The target was a DUF930 domain-containing protein from Hyphomicrobiales.

Target sequence: MKYASCPFAAGFIYIIATTNVFAINALETQQLEQLDTQTRLEQRCDIEAMERLHKDTKWSPDKVLAYAYSDPKTGHHSIKAEGAAFRAKGKWYHLSYNCIAEDNHITIKSFDYKIGKLIPRKNWEKHYLVP

Starting nanobody, numbered sequentially along the chain: EVQLVESGGGLVQPGGSLRLSCAASGVTDGNYLMGWFRQAPGKGREFVATHRSGAHVRRTNYADSVKGRFTISRDNAGNSVYLQMNSLRAEDTAVYYCLFVRLGITASPDQLLYWGQGTQVTVSS

Computed backbone of the complex, before any changes:
């Protein structure tokens, strides 16, 4: 007897494309809430960058810095960090990101990024990039 | 381990001046923020002033309530910040806390911020 029992087995995959933003834990929240609102936003967005690089890529970053090559452009609840950098396995790389948060500067509404080139070792000192 | 040593609080009449100092030791990265928060009786801790250290922008920020009266500065040789407080008012009465924050996120930071012990500022006639 033929099985006609799987009409959806081959034909119906719901792919839900979700924007991946991360919730931070209570300890992180408590620490960030002690900061002035602008510093809180900057630090929160760097956390999001760290988490996204860990989740989306094979990079294992251990530091993210929003202002290595230029100061970010900031709005009330947003950061455009075109001069960011991250460190992974003892090397620094260019990074740019766009980050938008809720009014509390804890909950991220949207986040996107681009990984750039390796930063030559000769440039680290003047950009305060610690080995 | 970052450690903070504060000084300079006291009693002053309205219109007077005080200068607060905070020295940080154990600093290993030039990307940090130092500054001052204050807590008046019965109120939450509030932002006063910050100074950001880093490669591209040395930025100071002030609460609106202190702009034009308070000036944050740092020394060139060490990791100390100062808060010059002029034209003091009764509503400036509070415990003032020094804050140190490592800027840039590192993996799993147990201690993102370091607070001083606080120094009392009392503005009274």

All structures and binding effects described here were computed, not measured.

The first variant made the change P109->T in the nanobody's CDR3, where the proline only grazed the target's Q31. Predicted binding was essentially unchanged, and the starting design remained the current lead. The threonine made no stable contact, suggesting that this side chain contributed little.

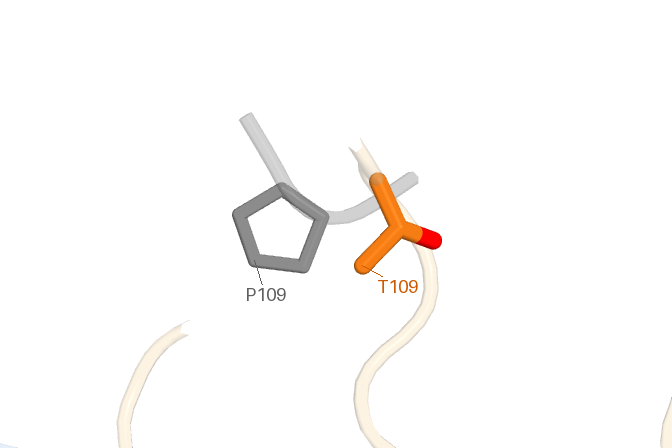
P109->T, with no target residue near enough to draw; close-ups show old side chains in gray, new ones in orange and target residues in blue. These views use one predicted model apiece and draw its polar contacts as dashes; the description keeps to bonds found in a majority of the models.

In CDR2, A55->P replaced an alanine lying against the target's H127 and Y128. Predicted affinity was higher, and this variant became the current lead. The proline kept both contacts and also reached target K126, while in CDR3 T106 met target M50 and A107 met target E28 and Q31. The ring may have added surface while stiffening the loop.

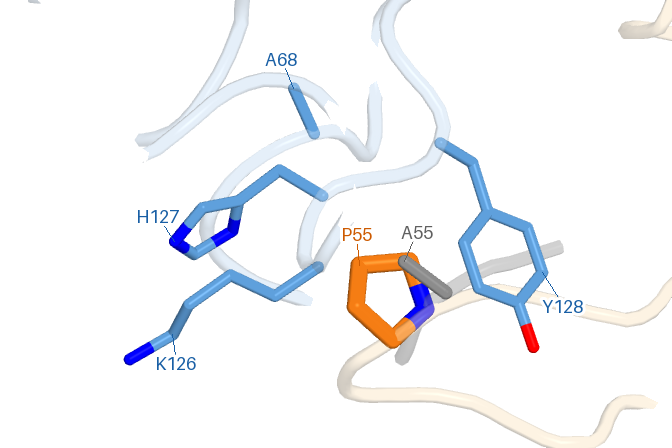
A55->P with target A68, K126, H127 and Y128.

N31->V altered a CDR1 asparagine that touched target L65 and hydrogen-bonded to K63 and the Y128 backbone. The variant was predicted to bind worse than the current lead. Valine rested against target L65, Y67 and Y128, but the added nonpolar contact apparently could not make up for two lost hydrogen bonds.

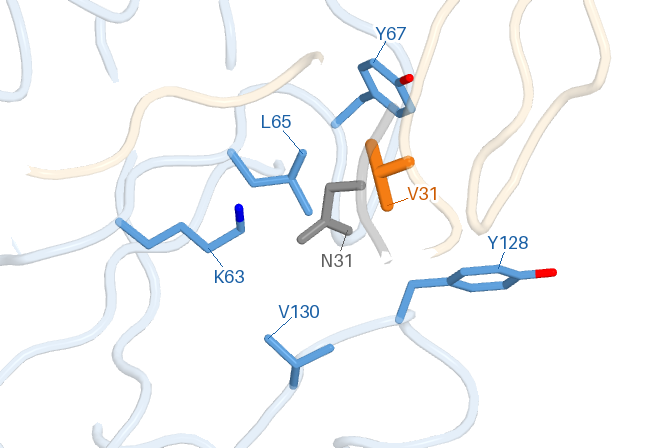
N31->V with target K63, L65, Y67, Y128 and V130.

The next variant combined L33->W in CDR1 with I105->V in CDR3. The leucine had rested on target T39, and the isoleucine had brushed target I47, M50, D62 and K63. Predicted affinity was much lower. Both new residues kept the same partners, so the contacts did not explain the drop, and neither change could be singled out.

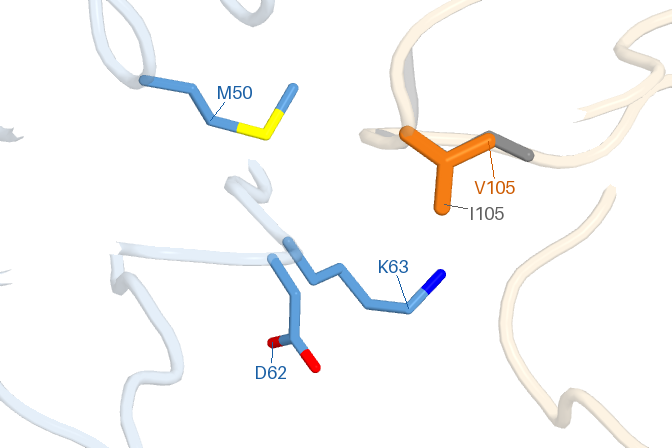
I105->V with target M50, D62 and K63.

G30->R added a long, charged side chain to CDR1, where the glycine had scarcely reached target V130. This change was predicted to be harmful. The arginine formed a salt bridge and a hydrogen bond with target E125 and lay against Y128, but CDR3 lost its contacts from T106 to target M50 and from A107 to target E28 and Q31. Those losses may have outweighed the gain.

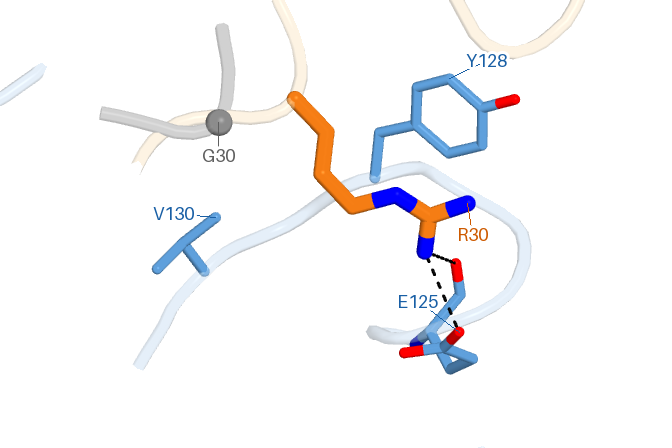
G30->R with target E125, Y128 and V130.

P109->S and Q111->D were tried together in CDR3. The proline had no lasting contact, and the glutamine only skimmed target Q31. Predicted binding was reduced. D111 gained a hydrogen bond to that glutamine and S109 stayed free, but the backbone bond between nanobody G104 and target V64 disappeared, perhaps because the loop sat differently.

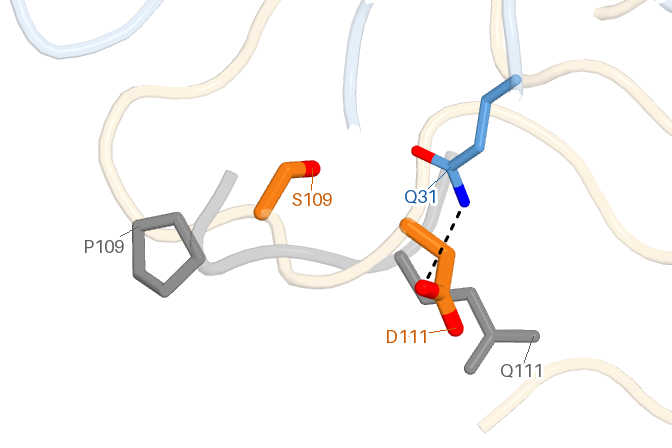
Q111->D and P109->S with target Q31.

Another pairing was R52->E in CDR2 with I105->P in CDR3. The arginine had formed a salt bridge with target E42 and leaned on Y67, while the isoleucine made only glancing contacts. Together they were expected to reduce affinity sharply. E52 put a negative charge beside target E42, and although P105 touched target M50, the neighboring G104 lost its bond to target V64. Charge repulsion and a constrained backbone were both plausible causes.

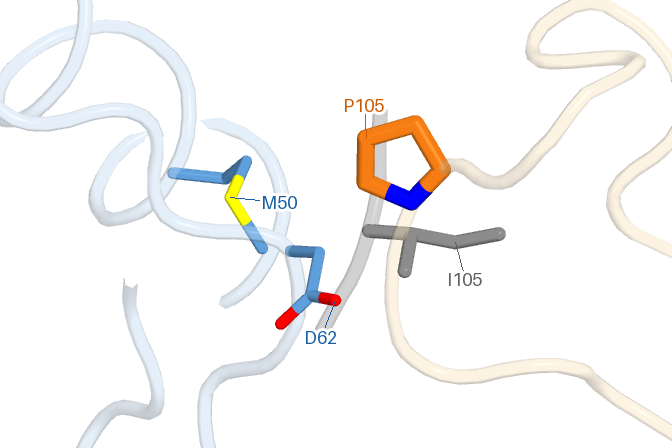
I105->P with target M50 and D62, the old binder overlaid on the new pose.

D29->I in CDR1 came with G104->N in CDR3. The aspartate had made a salt bridge with target K63, and the glycine's backbone had hydrogen-bonded to target Q43 and V64. This variant was predicted to bind worse. The nanobody shifted, leaving I29 without a stable partner and N104 only just reaching target D62. Polar anchors were lost at both sites, and either loss could have been responsible.

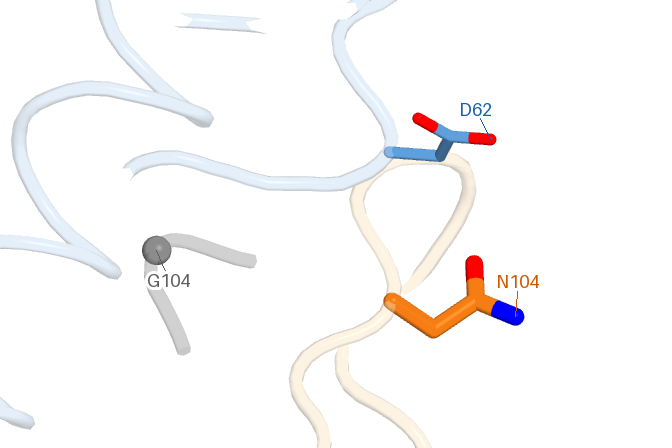
G104->N with target D62, the old binder overlaid on the new pose.

L113->F enlarged a CDR3 leucine nestled against Q31, Q34 and L35 of the target. Predicted affinity was far lower. Phenylalanine still touched Q31 and L35 but not Q34, and framework residue F47 came away from target D36. The rigid ring probably fitted this surface less well than a branched aliphatic chain.

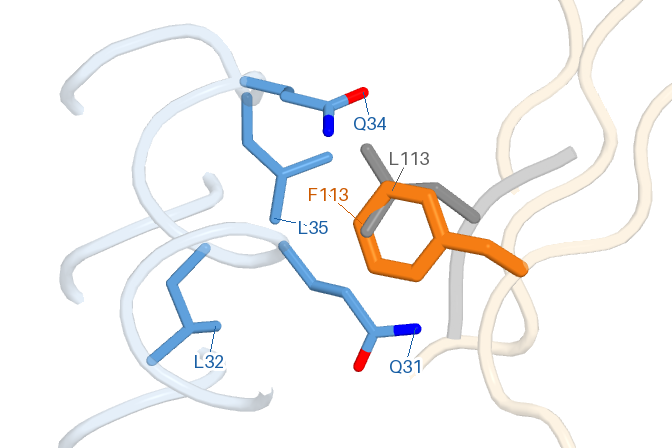
L113->F with target Q31, L32, Q34 and L35.

L113->G removed the same leucine's side chain, which had covered target Q31, Q34 and L35. Predicted binding was greatly reduced. Glycine made no steady contact with any of them. Together with the phenylalanine result, this suggested that the site needed hydrophobic bulk of a particular shape.

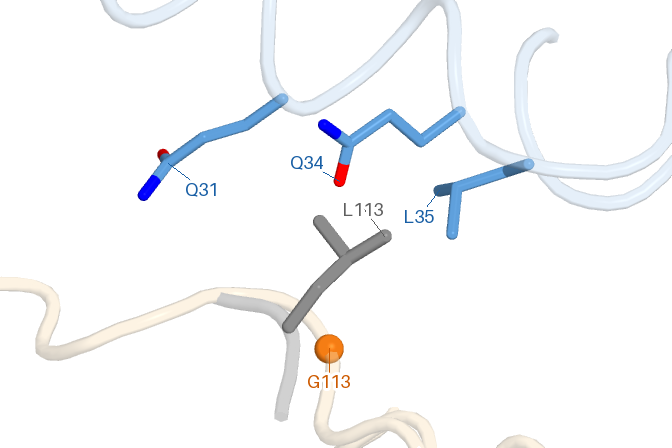
L113->G with target Q31, Q34 and L35.

N31->V returned, this time alongside H56->M in CDR2. The asparagine had hydrogen-bonded to target K63 and Y128; the histidine had lain along target A68, Y69 and S70 and hydrogen-bonded to H127. The pair was predicted to be harmful. Valine again made only nonpolar contacts, and methionine lay against target Y67 and D71 instead of the histidine's partners. Since N31->V alone had been unfavorable, the methionine's own effect was unclear.

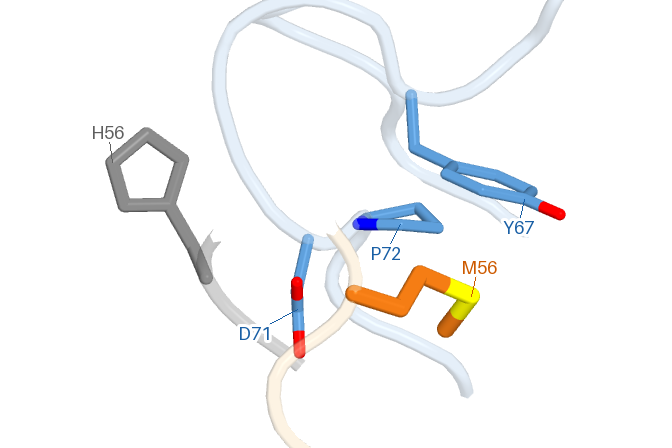
H56->M with target Y67, D71 and P72, the old binder overlaid on the new pose.

L33->H placed a polar ring where the CDR1 leucine had touched target T39. Predicted affinity stayed about the same, and the change was not kept. Histidine preserved the contact and added a hydrogen bond to T39, whose benefit may have been offset by the cost of shedding water from polar groups.

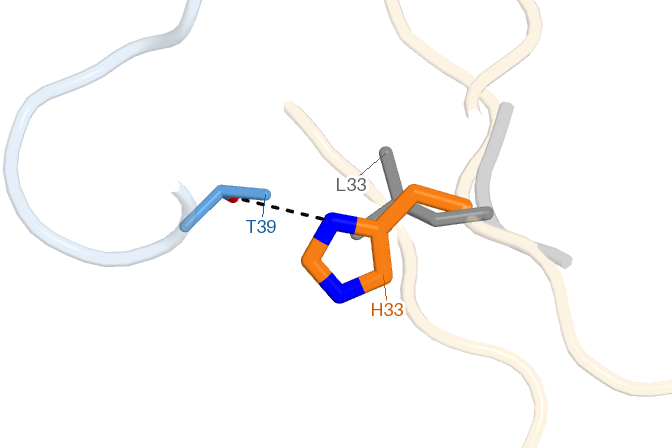
L33->H with target T39.

In CDR2, G54->S gave a small side chain to a glycine that had barely reached target Y128. It was expected to reduce affinity. Serine touched target Y67, but in CDR3 G104, T106 and A107 lost contacts with target V64, M50 and E28, respectively. The cost may have come from there, though the link between the two loops was not evident.

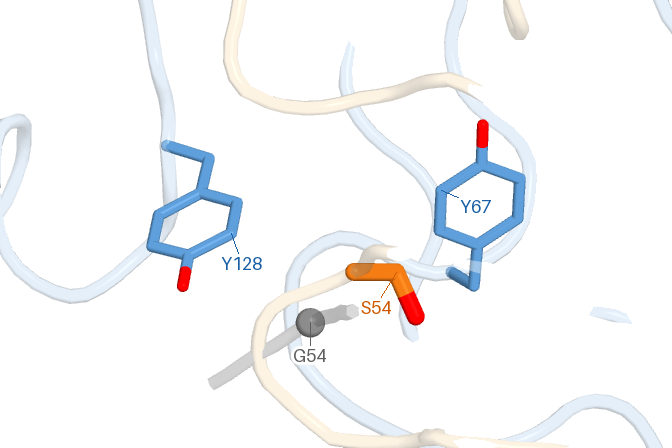
G54->S with target Y67 and Y128.

The reversion P55->A was combined with A107->Q in CDR3. The proline had contacted target K126, H127 and Y128, while the alanine touched target E28 and Q31, bonding to the latter through its backbone. Predicted affinity was lower. A55 no longer reached K126, and Q107 sat by target H54 and D62, forming a backbone bond with D62. Giving up the favorable proline could have been enough to explain the result.

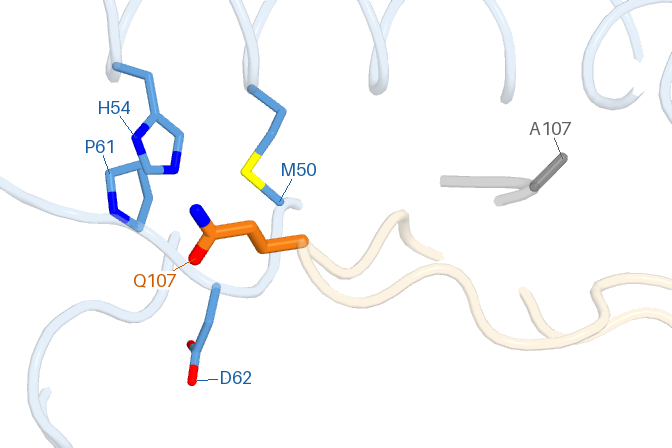
A107->Q with target M50, H54, P61 and D62, the old binder overlaid on the new pose.

L33->M and G104->R replaced the leucine on target T39 and the glycine whose backbone bonded to target Q43 and V64. The variant was predicted to bind much worse. Methionine kept the T39 contact, whereas arginine traded both backbone bonds for a salt bridge with target E28. That made position 104 the likelier cause, although the two changes were not separated.

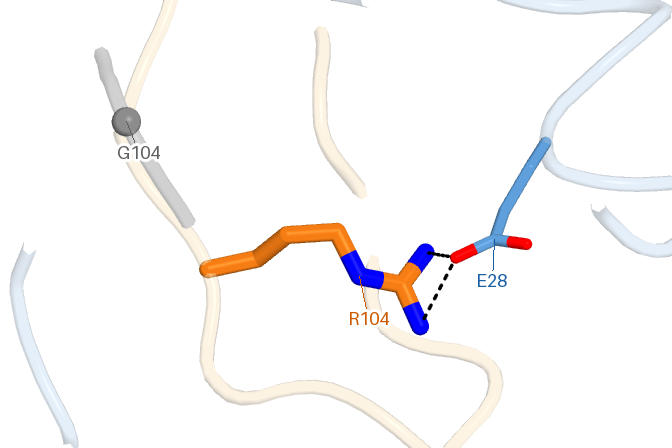
G104->R with target E28, the old binder overlaid on the new pose.

G54->T and R58->G both fell in CDR2. The glycine had only grazed target Y128, and the arginine had no stable partner. Predicted binding was improved, and the variant became the current lead, carrying both changes along with P55. T54 settled against target Y128, G58 made no contact, and the backbone of nanobody V57 gained a hydrogen bond to target D71. Threonine's methyl group or extra flexibility at 58 may have helped; given the serine result, simply adding a side chain at 54 did not appear sufficient.

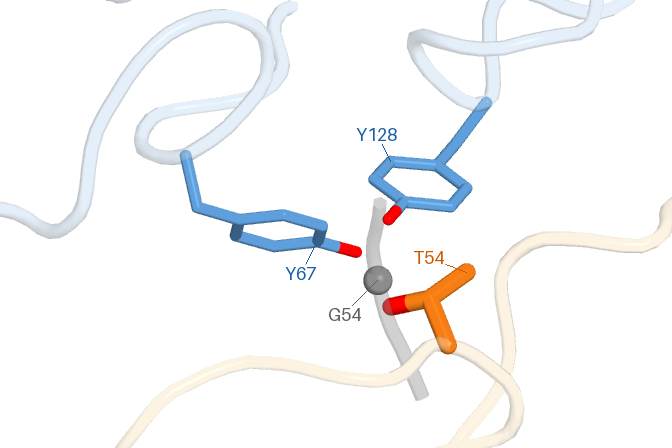
G54->T with target Y67 and Y128.

R52->L replaced the CDR2 arginine that formed a salt bridge with target E42. This change was expected to enhance affinity, and it was kept in the current lead. Leucine lay against target Y67, as T54 now did, and the T54 backbone hydrogen-bonded to target Y128. A nonpolar neighbor probably suited the Y67 ring, without the repulsion that glutamate had brought. Nanobody R59 paired with target E42 in this design, which may have made the arginine at 52 dispensable.

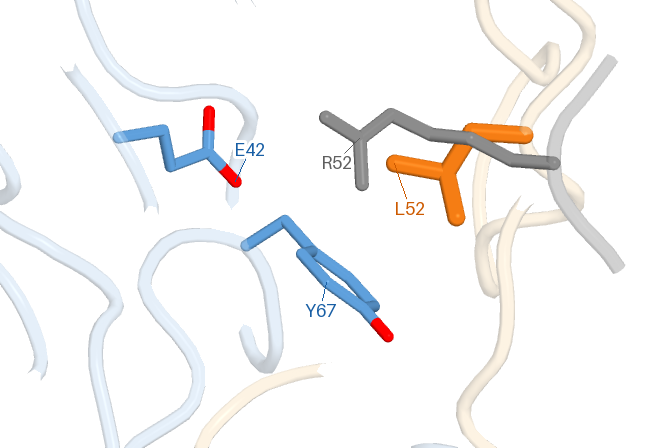
R52->L with target E42 and Y67.

G104->T altered the CDR3 glycine with backbone hydrogen bonds to target Q43 and V64. Predicted affinity was lower than for the current lead. Threonine touched target K63 but made neither bond, and nanobody D29 and N31 lost their polar links to K63. Asparagine and arginine had also lost the two backbone bonds, suggesting that this stretch needed glycine's small size or backbone freedom.

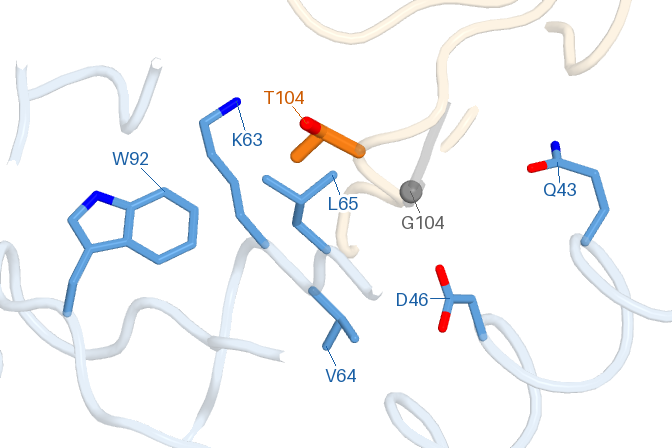
G104->T with target Q43, D46, K63, V64, L65 and W92.

The best design overall carried R52->L, G54->T, A55->P and R58->G, all in CDR2, and was predicted to bind far better than the starting nanobody.

Final sequence: EVQLVESGGGLVQPGGSLRLSCAASGVTDGNYLMGWFRQAPGKGREFVATHLSTPHVGRTNYADSVKGRFTISRDNAGNSVYLQMNSLRAEDTAVYYCLFVRLGITASPDQLLYWGQGTQVTVSS

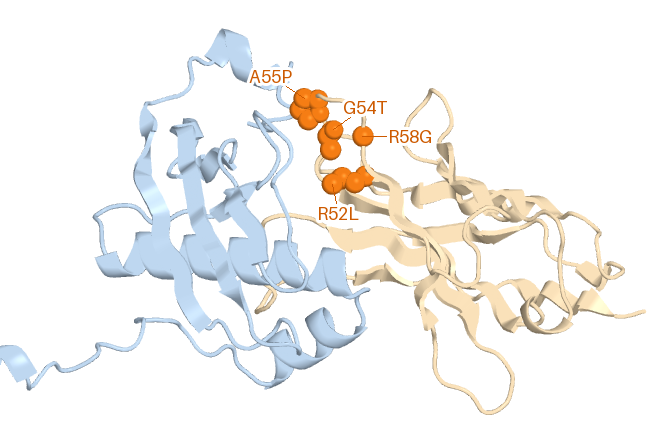
The final complex, with the target in pale blue, the nanobody in pale orange and side chains that differ from the start as orange spheres.

The predictions favored a binder that covered the target's Y67, H127 and Y128 with compact, uncharged CDR2 side chains: leucine at 52, proline at 55, and threonine at 54, the last tested only together with glycine at 58. Nearby, nanobody H56 hydrogen-bonded to the backbone of target Y67 and S70, and R59 supplied a positive partner for target E42. In CDR1, the preference was for polar residues, with N31 bonding to target K63 and Y128 and D29 forming a salt bridge with K63.

In CDR3, the predictions favored glycine at 104, bonded through its backbone to target Q43 and V64, and leucine at 113 against target Q31, Q34 and L35. Framework residues F37 and F47 added aromatic cover around target L35 and D36, though they were never varied. Histidine at 33 and threonine at 109 were predicted to be harmless.

The changes to avoid, by these predictions, were a side chain at 104, an aromatic ring or glycine at 113, valine at 31 and probably an acid at 52. New salt bridges or hydrogen bonds were no sure gain, especially when existing CDR3 contacts were lost along the way.